The target is a DUF5062 domain-containing protein from Alteromonadaceae: MKKLKNEQQLLKMAISVGETYAKNRGYDGFSQTMGQKEKVEIIYRLLVNDKLITALGNDSEDLLSMKHRLAVWIKNKLPANHALLK

The starting binder is a nanobody: QVQLVESGGGLVQAGGSLRLSCAASGISIKKKILAWYRQDPGKQRALVARIIGSSGTGYDDSVKGRFTISRDNAKNTVHLQMNSLKPEDTAVYYCNAFDTALRRDYWGQGTQVTVSS

Here is the predicted structure of the unmutated complex.
């Protein structure tokens, strides 16, 4: 798996956008004490459920791979001239 | 074979409580989105509660503060604690599990909850 330029910053944005998405889908927001692993899992599974990203295979469903899928998801939503894509 | 089996339904007076349980076999619930739906006569199933991961919960507005969904991965079970029950909570309740990797839903057979005034 090849890492994206600015992947950690893309992931941070994906978590923020993903929380807003989850709230609009009727989920509670993330608590202040919720760890990143749990936030990533919630957003990842919701996006797969809603057919917004492709599922990882059962044997490939590790945290690093889920984080990467979320970063790719946000990358694809940004305009090509966005600072994080340069 | 994958099977979800609900239990814990029944007749209860308004203001009472019930705890629904859903036992899964043939799959692990650990990596699944888990939910409870209800079905009124002549209507489609409606979402009541959903849980993703250990604490990513969402509830229909009509049950917020009264119902609590939980999962027990060690026992491979899902629960719905139903407090302060009202006659309008009367319905058949179904357990649902969504497998993210297979993108497949599994459903139980349902359990009747009847709340009398």
């Amino acid at each position: 798996m090849k890492k994206l330029k600015n992947e950690q910053q893309l992931l941070k944005m994906a978590i923020s956008v993903g929380e807003t998405y989850a709230k609009n889908r009727g989920y509670d927001g993330f608590s202040q004490t919720m760890g990143q692993k749990e936030k990533v899992e919630i957003i990842y599974r919701l996006l797969v459920n809603d057919k917004l990203i492709t599922a990882l295979g059962n044997d490939s469903e590790d945290l690093l791979s889920m984080k990467h899928r979320l970063a790719v998801w946000i990358k694809n939503k940004l305009p090509a001239n966005h600072a994080l894509l340069k | 074979q994958v099977q979800l089996v609900e239990s814990g339904g029944g007749l209860v007076q308004a203001g009472g409580s019930l705890r629904l349980s859903c036992a899964a076999s043939g799959i692990s619930i650990k990596k699944k989105i888990l939910a409870w739906y209800r079905q009124d006569p002549g209507k489609q199933r409606a979402l009541v509660a959903r849980i993703i991961g250990s604490s990513g919960t969402g509830y229909d507005d009509s049950v917020k503060g009264r119902f609590t969904i939980s999962r027990d991965n060690a026992k491979n079970t899902v629960h719905l604690q139903m407090n302060s029950l009202k006659p309008e909570d009367t319905a058949v309740y179904y357990c649902n599990a969504f497998d993210t990797a297979l993108r497949r839903d599994y459903w139980g057979q349902g359990t009747q909850v009847t709340v009398s005034s």

The site combines a target loop, G26 to F30, with a helical stretch carrying E38, I42, R45, V48 and N49, and a second loop around A55 and N58. The nanobody's CDR2 meets the first loop and the E38 end of the helix. CDR1 sits against the target's R45 and N49, and CDR3 reaches from there to the second loop. Residues are numbered sequentially along each chain, not by an antibody scheme. All structures and binding effects here are computed, not measured.

Grafting G58P onto the starting design, our initial lead, greatly loosens its predicted grip on the target. The CDR2 glycine only grazes the target's G26 and Y27, and with proline there the nanobody cannot be placed reliably. Proline restricts the backbone and removes its amide hydrogen, which may disturb the strand.

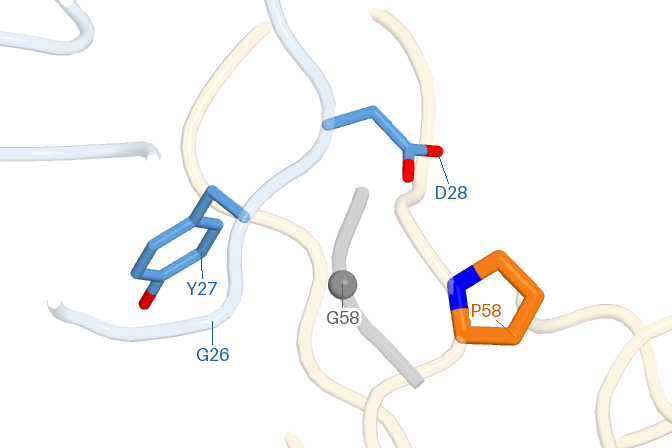
G58P, laid onto the earlier design's pose near target G26, Y27 and D28, with the old side chain in gray, the new in orange and target residues in blue. Throughout, dashed lines are the polar contacts of just the one model drawn; a bond that most other predictions lack is treated as absent in the text.

It would seem that R50E with S54N leaves predicted affinity far lower. In the lead, the binder's R50 packs against and hydrogen-bonds to target Y27, while its S54 hydrogen-bonds to target E38. Glutamate might be expected to suit the nearby target R25 better than arginine does, yet no dependable complex emerges. Either mutation could be responsible.

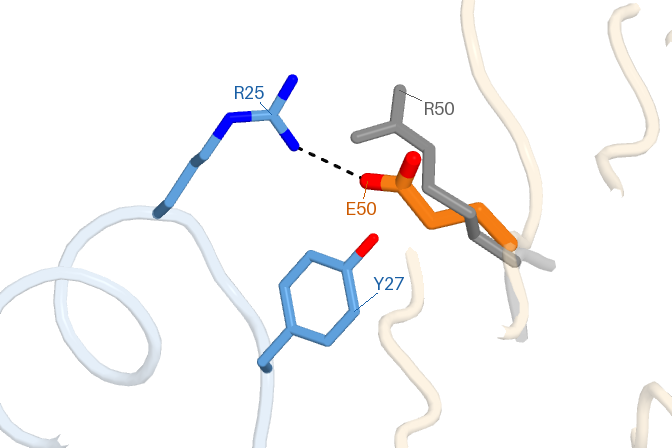
R50E beside target R25 and Y27.

Next comes K32L with G56I, and the result is predicted to bind far more tightly than the current lead. Binder position 32, in CDR1, makes no steady contact before or after. At 56, a glycine that brushed target Y27, E38 and I42 becomes an isoleucine nestled against Y27, G29, F30 and I42.

Elsewhere, the binder's T100 gains a hydrogen bond to target E61, and its R50 no longer sits close to the like charge of target R25. Binder I52 loses its packing on target R45, and binder S55 its backbone hydrogen bond to target E38. Filling a hydrophobic patch is a plausible source of the gain, though the mutations are not tested separately. Both go into the new lead.

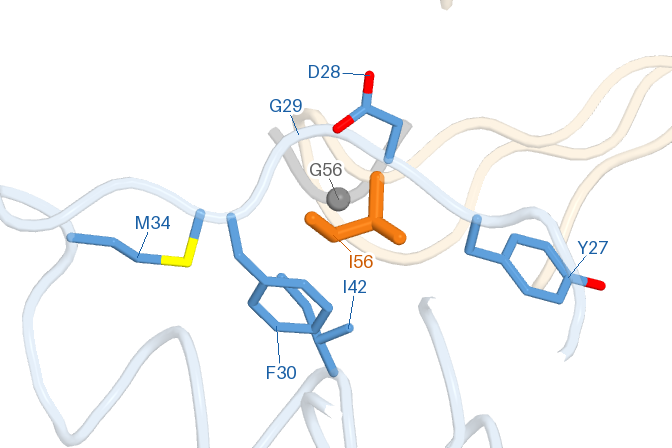
G56I among target Y27, D28, G29, F30, M34 and I42.

The modeled complex suggests that F98E binds much more loosely than the current lead. This CDR3 phenylalanine rests on the target's N49, and the glutamate version has no trustworthy pose. Replacing a broad ring with a charge probably sacrifices packing and makes the surface costlier to bury.

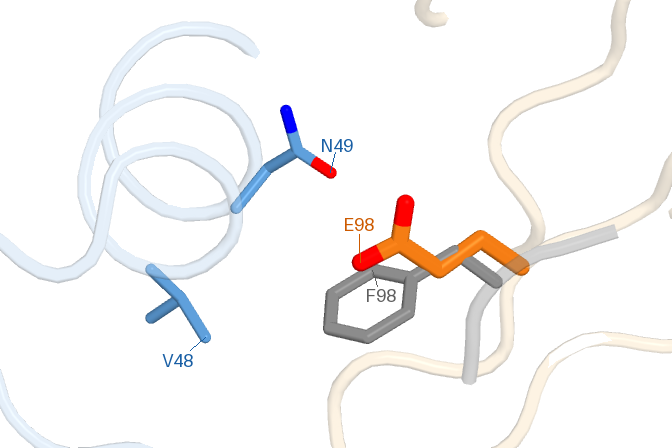
F98E next to target V48 and N49.

Relative to the current lead, I56L makes the predicted interaction much weaker. Leucine packs against the same target residues, Y27, G29, F30 and I42, and the binder's T57 even gains a hydrogen bond to target D28. The contacts do not explain the drop. Isoleucine branches closer to the backbone, so its exact shape may matter.

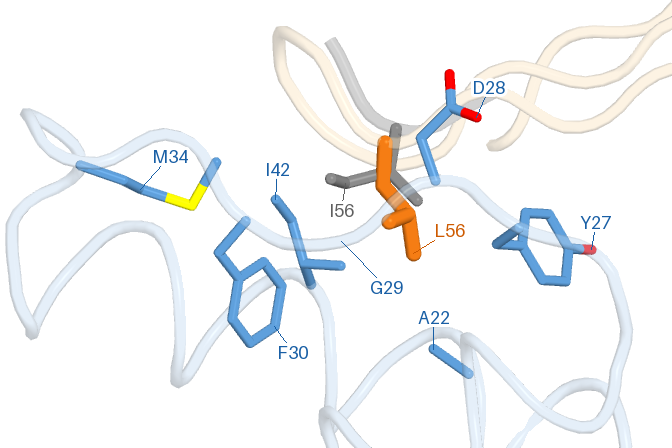
I56L with target A22, Y27, D28, G29, F30, M34 and I42.

Adding G58D to the current lead sharply loosens its modeled grip. Where glycine lightly touched target G26 and Y27, aspartate leaves the binding position uncertain. A carboxylate may be poorly compensated beside an aromatic ring and a stretch of backbone, with the target's acidic D28 close by.

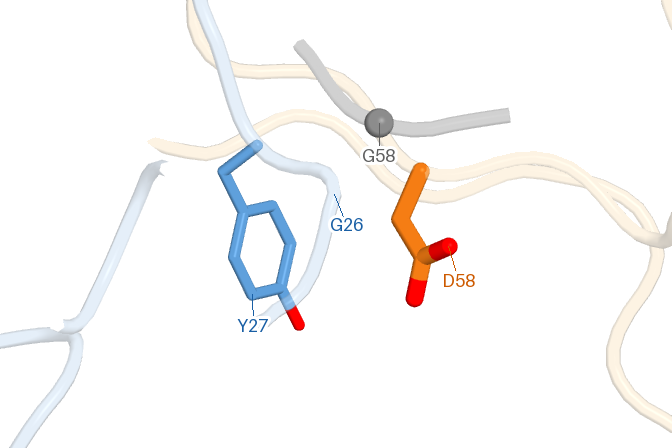
G58D beside target G26 and Y27.

G53F appears to leave predicted affinity far lower. The CDR2 glycine just reaches the target's I42, and the phenylalanine variant finds no convincing placement. There may be too little room for a ring, or the loop may need a backbone shape that glycine adopts easily.

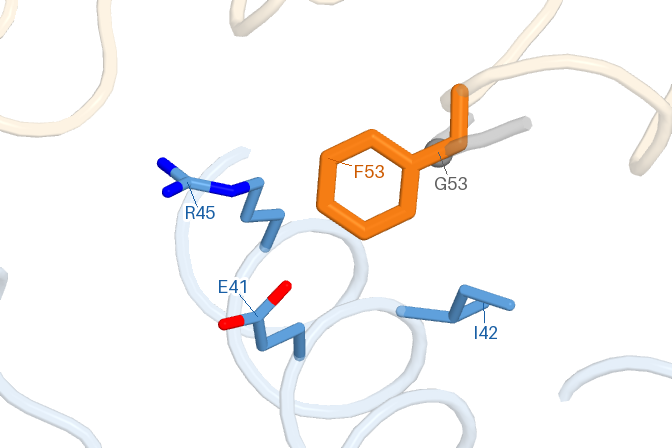
G53F near target E41, I42 and R45.

The next candidate pairs R50M with T100N, and it is predicted to be a far looser binder than the current lead. Methionine cannot reproduce the hydrogen bond from the binder's R50 to target Y27. The binder's T100 hydrogen-bonds to target R45 and E61 and packs on R45 and V48, and asparagine offers different geometry without threonine's methyl group. With both changed and no reliable pose, the loss cannot be assigned to either.

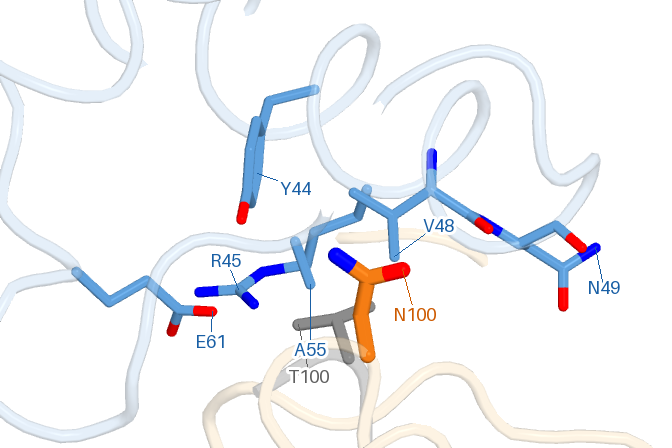
T100N, laid onto the earlier design's pose among target Y44, R45, V48, N49, A55 and E61.

Modeling suggests that R50K loosens binding compared with the current lead. Lysine still packs on target Y27, but trades the hydrogen bond to that residue for one to the backbone of target R25, bringing like charges together. New packing of binder I52 on target R45, and of binder I56 on target D28, does not make up the difference. Positive charge alone seems insufficient, and arginine's flat, hydrogen-bonding tip may suit the tyrosine better.

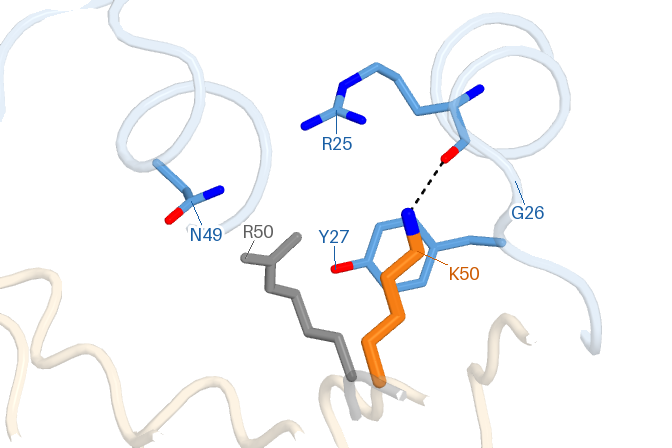
R50K with target R25, G26, Y27 and N49.

Relative to the current lead, S54K with S55E makes the predicted interaction weaker. The binder's S54 hydrogen-bonds to target E38, whereas lysine hardly reaches it despite the complementary charge. At 55, serine skims target D28, G29, M34 and E38, and glutamate skims only D28 and G29. The lost hydrogen bond and an added acid near acidic target residues could both contribute.

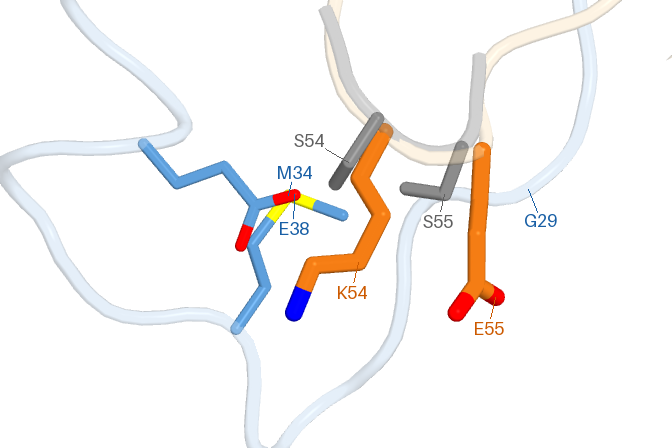
S55E and S54K near target G29, M34 and E38.

Grafting I56P onto the current lead greatly loosens its predicted hold. Isoleucine's packing against target Y27, G29, F30 and I42 gives way to a complex that cannot be modeled with confidence. Proline probably reaches less of the patch and may also bend CDR2 out of shape.

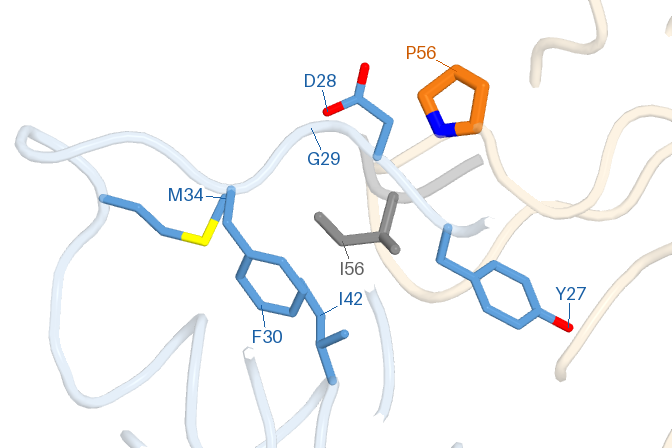
I56P, laid onto the earlier design's pose by target Y27, D28, G29, F30, M34 and I42.

It would seem that I56T with R103Q leaves computed affinity far lower. Threonine keeps contact with target Y27, F30 and I42 but loses G29. In CDR3, glutamine packs on target A55 just as arginine did. Threonine branches like isoleucine but is smaller and polar, which may suit the patch poorly, though the charge lost at binder position 103 could matter too.

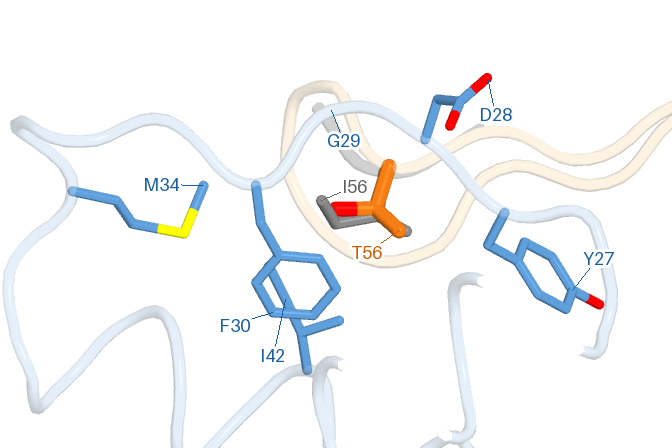
I56T among target Y27, D28, G29, F30, M34 and I42.

Now S55R and T57N are evaluated together, giving a looser predicted binder than the current lead. Arginine turns serine's glancing contacts into packing on target M34 and a salt bridge with target E38. Asparagine keeps threonine's backbone-to-backbone hydrogen bond with target D28. These contacts do not account for the decline, a reminder that a new salt bridge need not improve a design.

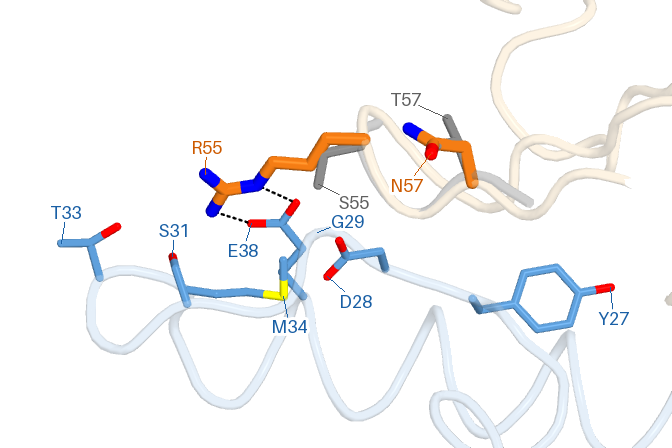
S55R and T57N with target Y27, D28, G29, S31, T33, M34 and E38.

The modeled complex suggests that D105H tightens binding over the current lead. Neither aspartate nor histidine makes steady contact with the target, but other CDR3 residues gain contacts. Binder F98 now packs on target V48, binder A101 forms a backbone hydrogen bond to target E61, and binder L102 packs on target N58. The effect looks indirect, perhaps through how the loop settles. D105H joins the lead.

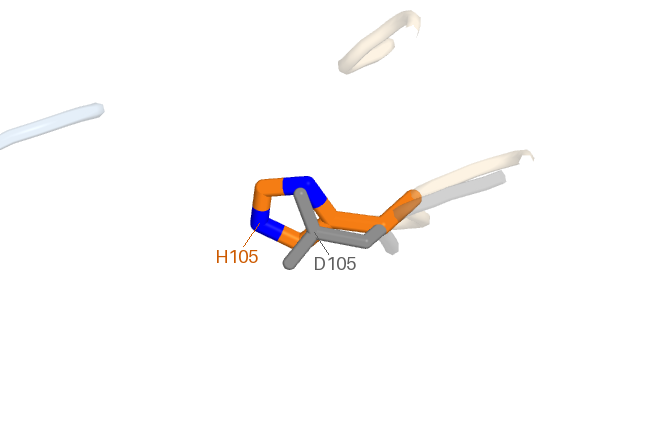
D105H, with no target residue close enough to be drawn.

Relative to the current lead, G53P makes the predicted interaction much weaker. Glycine's light touch on target I42 is replaced by an unresolved binding position, as happened with phenylalanine. Since two very different side chains fare alike, the position may need glycine's small size or backbone freedom.

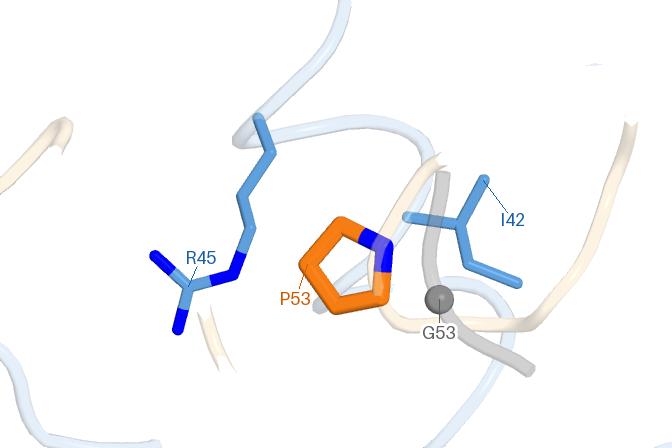
G53P, laid onto the earlier design's pose near target I42 and R45.

Grafting G58V onto the current lead improves its predicted grip. Valine packs against target G26 and Y27, which glycine only grazed. So this position can take a side chain, although proline and aspartate fared badly on earlier leads. Valine is uncharged, keeps its amide hydrogen and favors an extended backbone, which may explain the difference. G58V is carried forward.

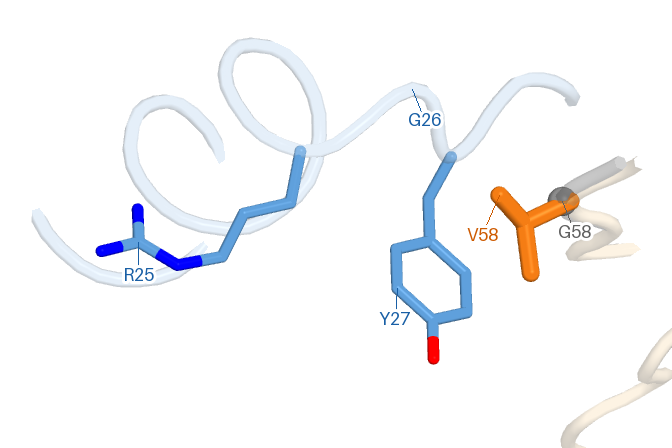
G58V beside target R25, G26 and Y27.

R103I appears to leave predicted affinity far lower. The binder's arginine packs on target A55, and with isoleucine there is no dependable pose. That contact alone does not explain so large a drop. Arginine's reach or charge may matter, which would also fit the earlier candidate containing R103Q.

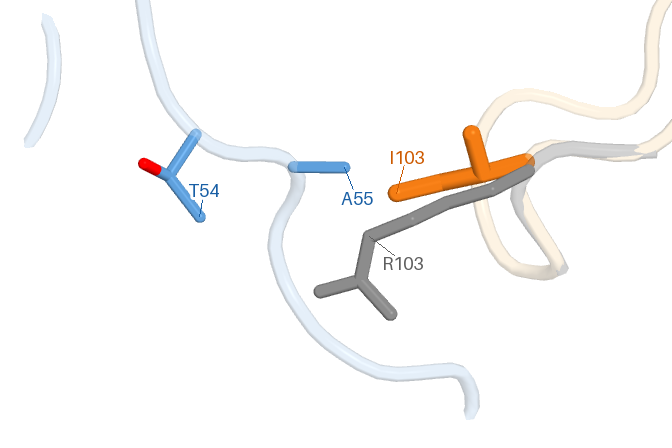
R103I, laid onto the earlier design's pose near target T54 and A55.

The best design combines K32L, G56I, G58V and D105H. It has a confidently modeled interface and is predicted to bind far better than the starting nanobody: QVQLVESGGGLVQAGGSLRLSCAASGISIKKLILAWYRQDPGKQRALVARIIGSSITVYDDSVKGRFTISRDNAKNTVHLQMNSLKPEDTAVYYCNAFDTALRRHYWGQGTQVTVSS

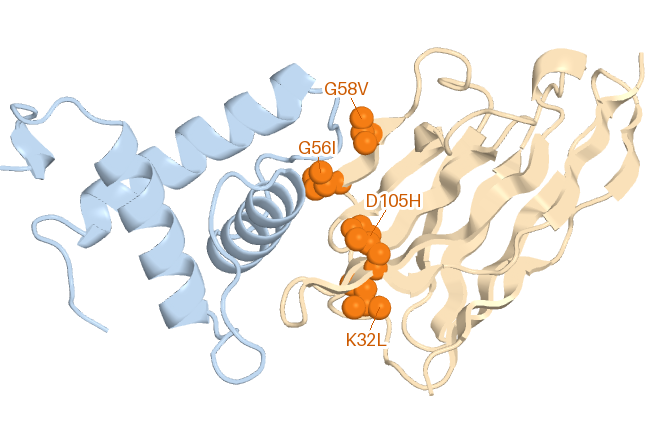
The whole final complex, with the target in pale blue, the binder in pale orange and side chains that differ from the start as orange spheres.

The predictions favor a binder that surrounds the target's Y27 with well-fitted CDR2 side chains. That means arginine at 50 to pack and hydrogen-bond, valine at 58 against target G26 and Y27, and isoleucine at 56 in the patch formed by target Y27, G29, F30, M34 and I42. The binder's I52 adds packing, its T57 pairs with the backbone of target D28, and its S54 supplies a short hydrogen-bond donor for target E38. Glycine remains the preferred residue at 53.

Along the helix and second loop, the favored design keeps CDR1's K31 and I33 against target R45, and an aromatic F98 against target V48 and N49. Its T100 links target R45 and E61, and its R103 rests on target A55. Histidine is preferred to aspartate at binder position 105, even without direct contact.

The predictions argue against proline at binder positions 53, 56 and 58, a bulky ring at 53, and acids at 58 and 98. Neither pair that put long charged side chains at 54 or 55 helped. Even conservative swaps such as I56L and R50K lower predicted binding, so this site appears to ask for the right shape as well as the right chemistry.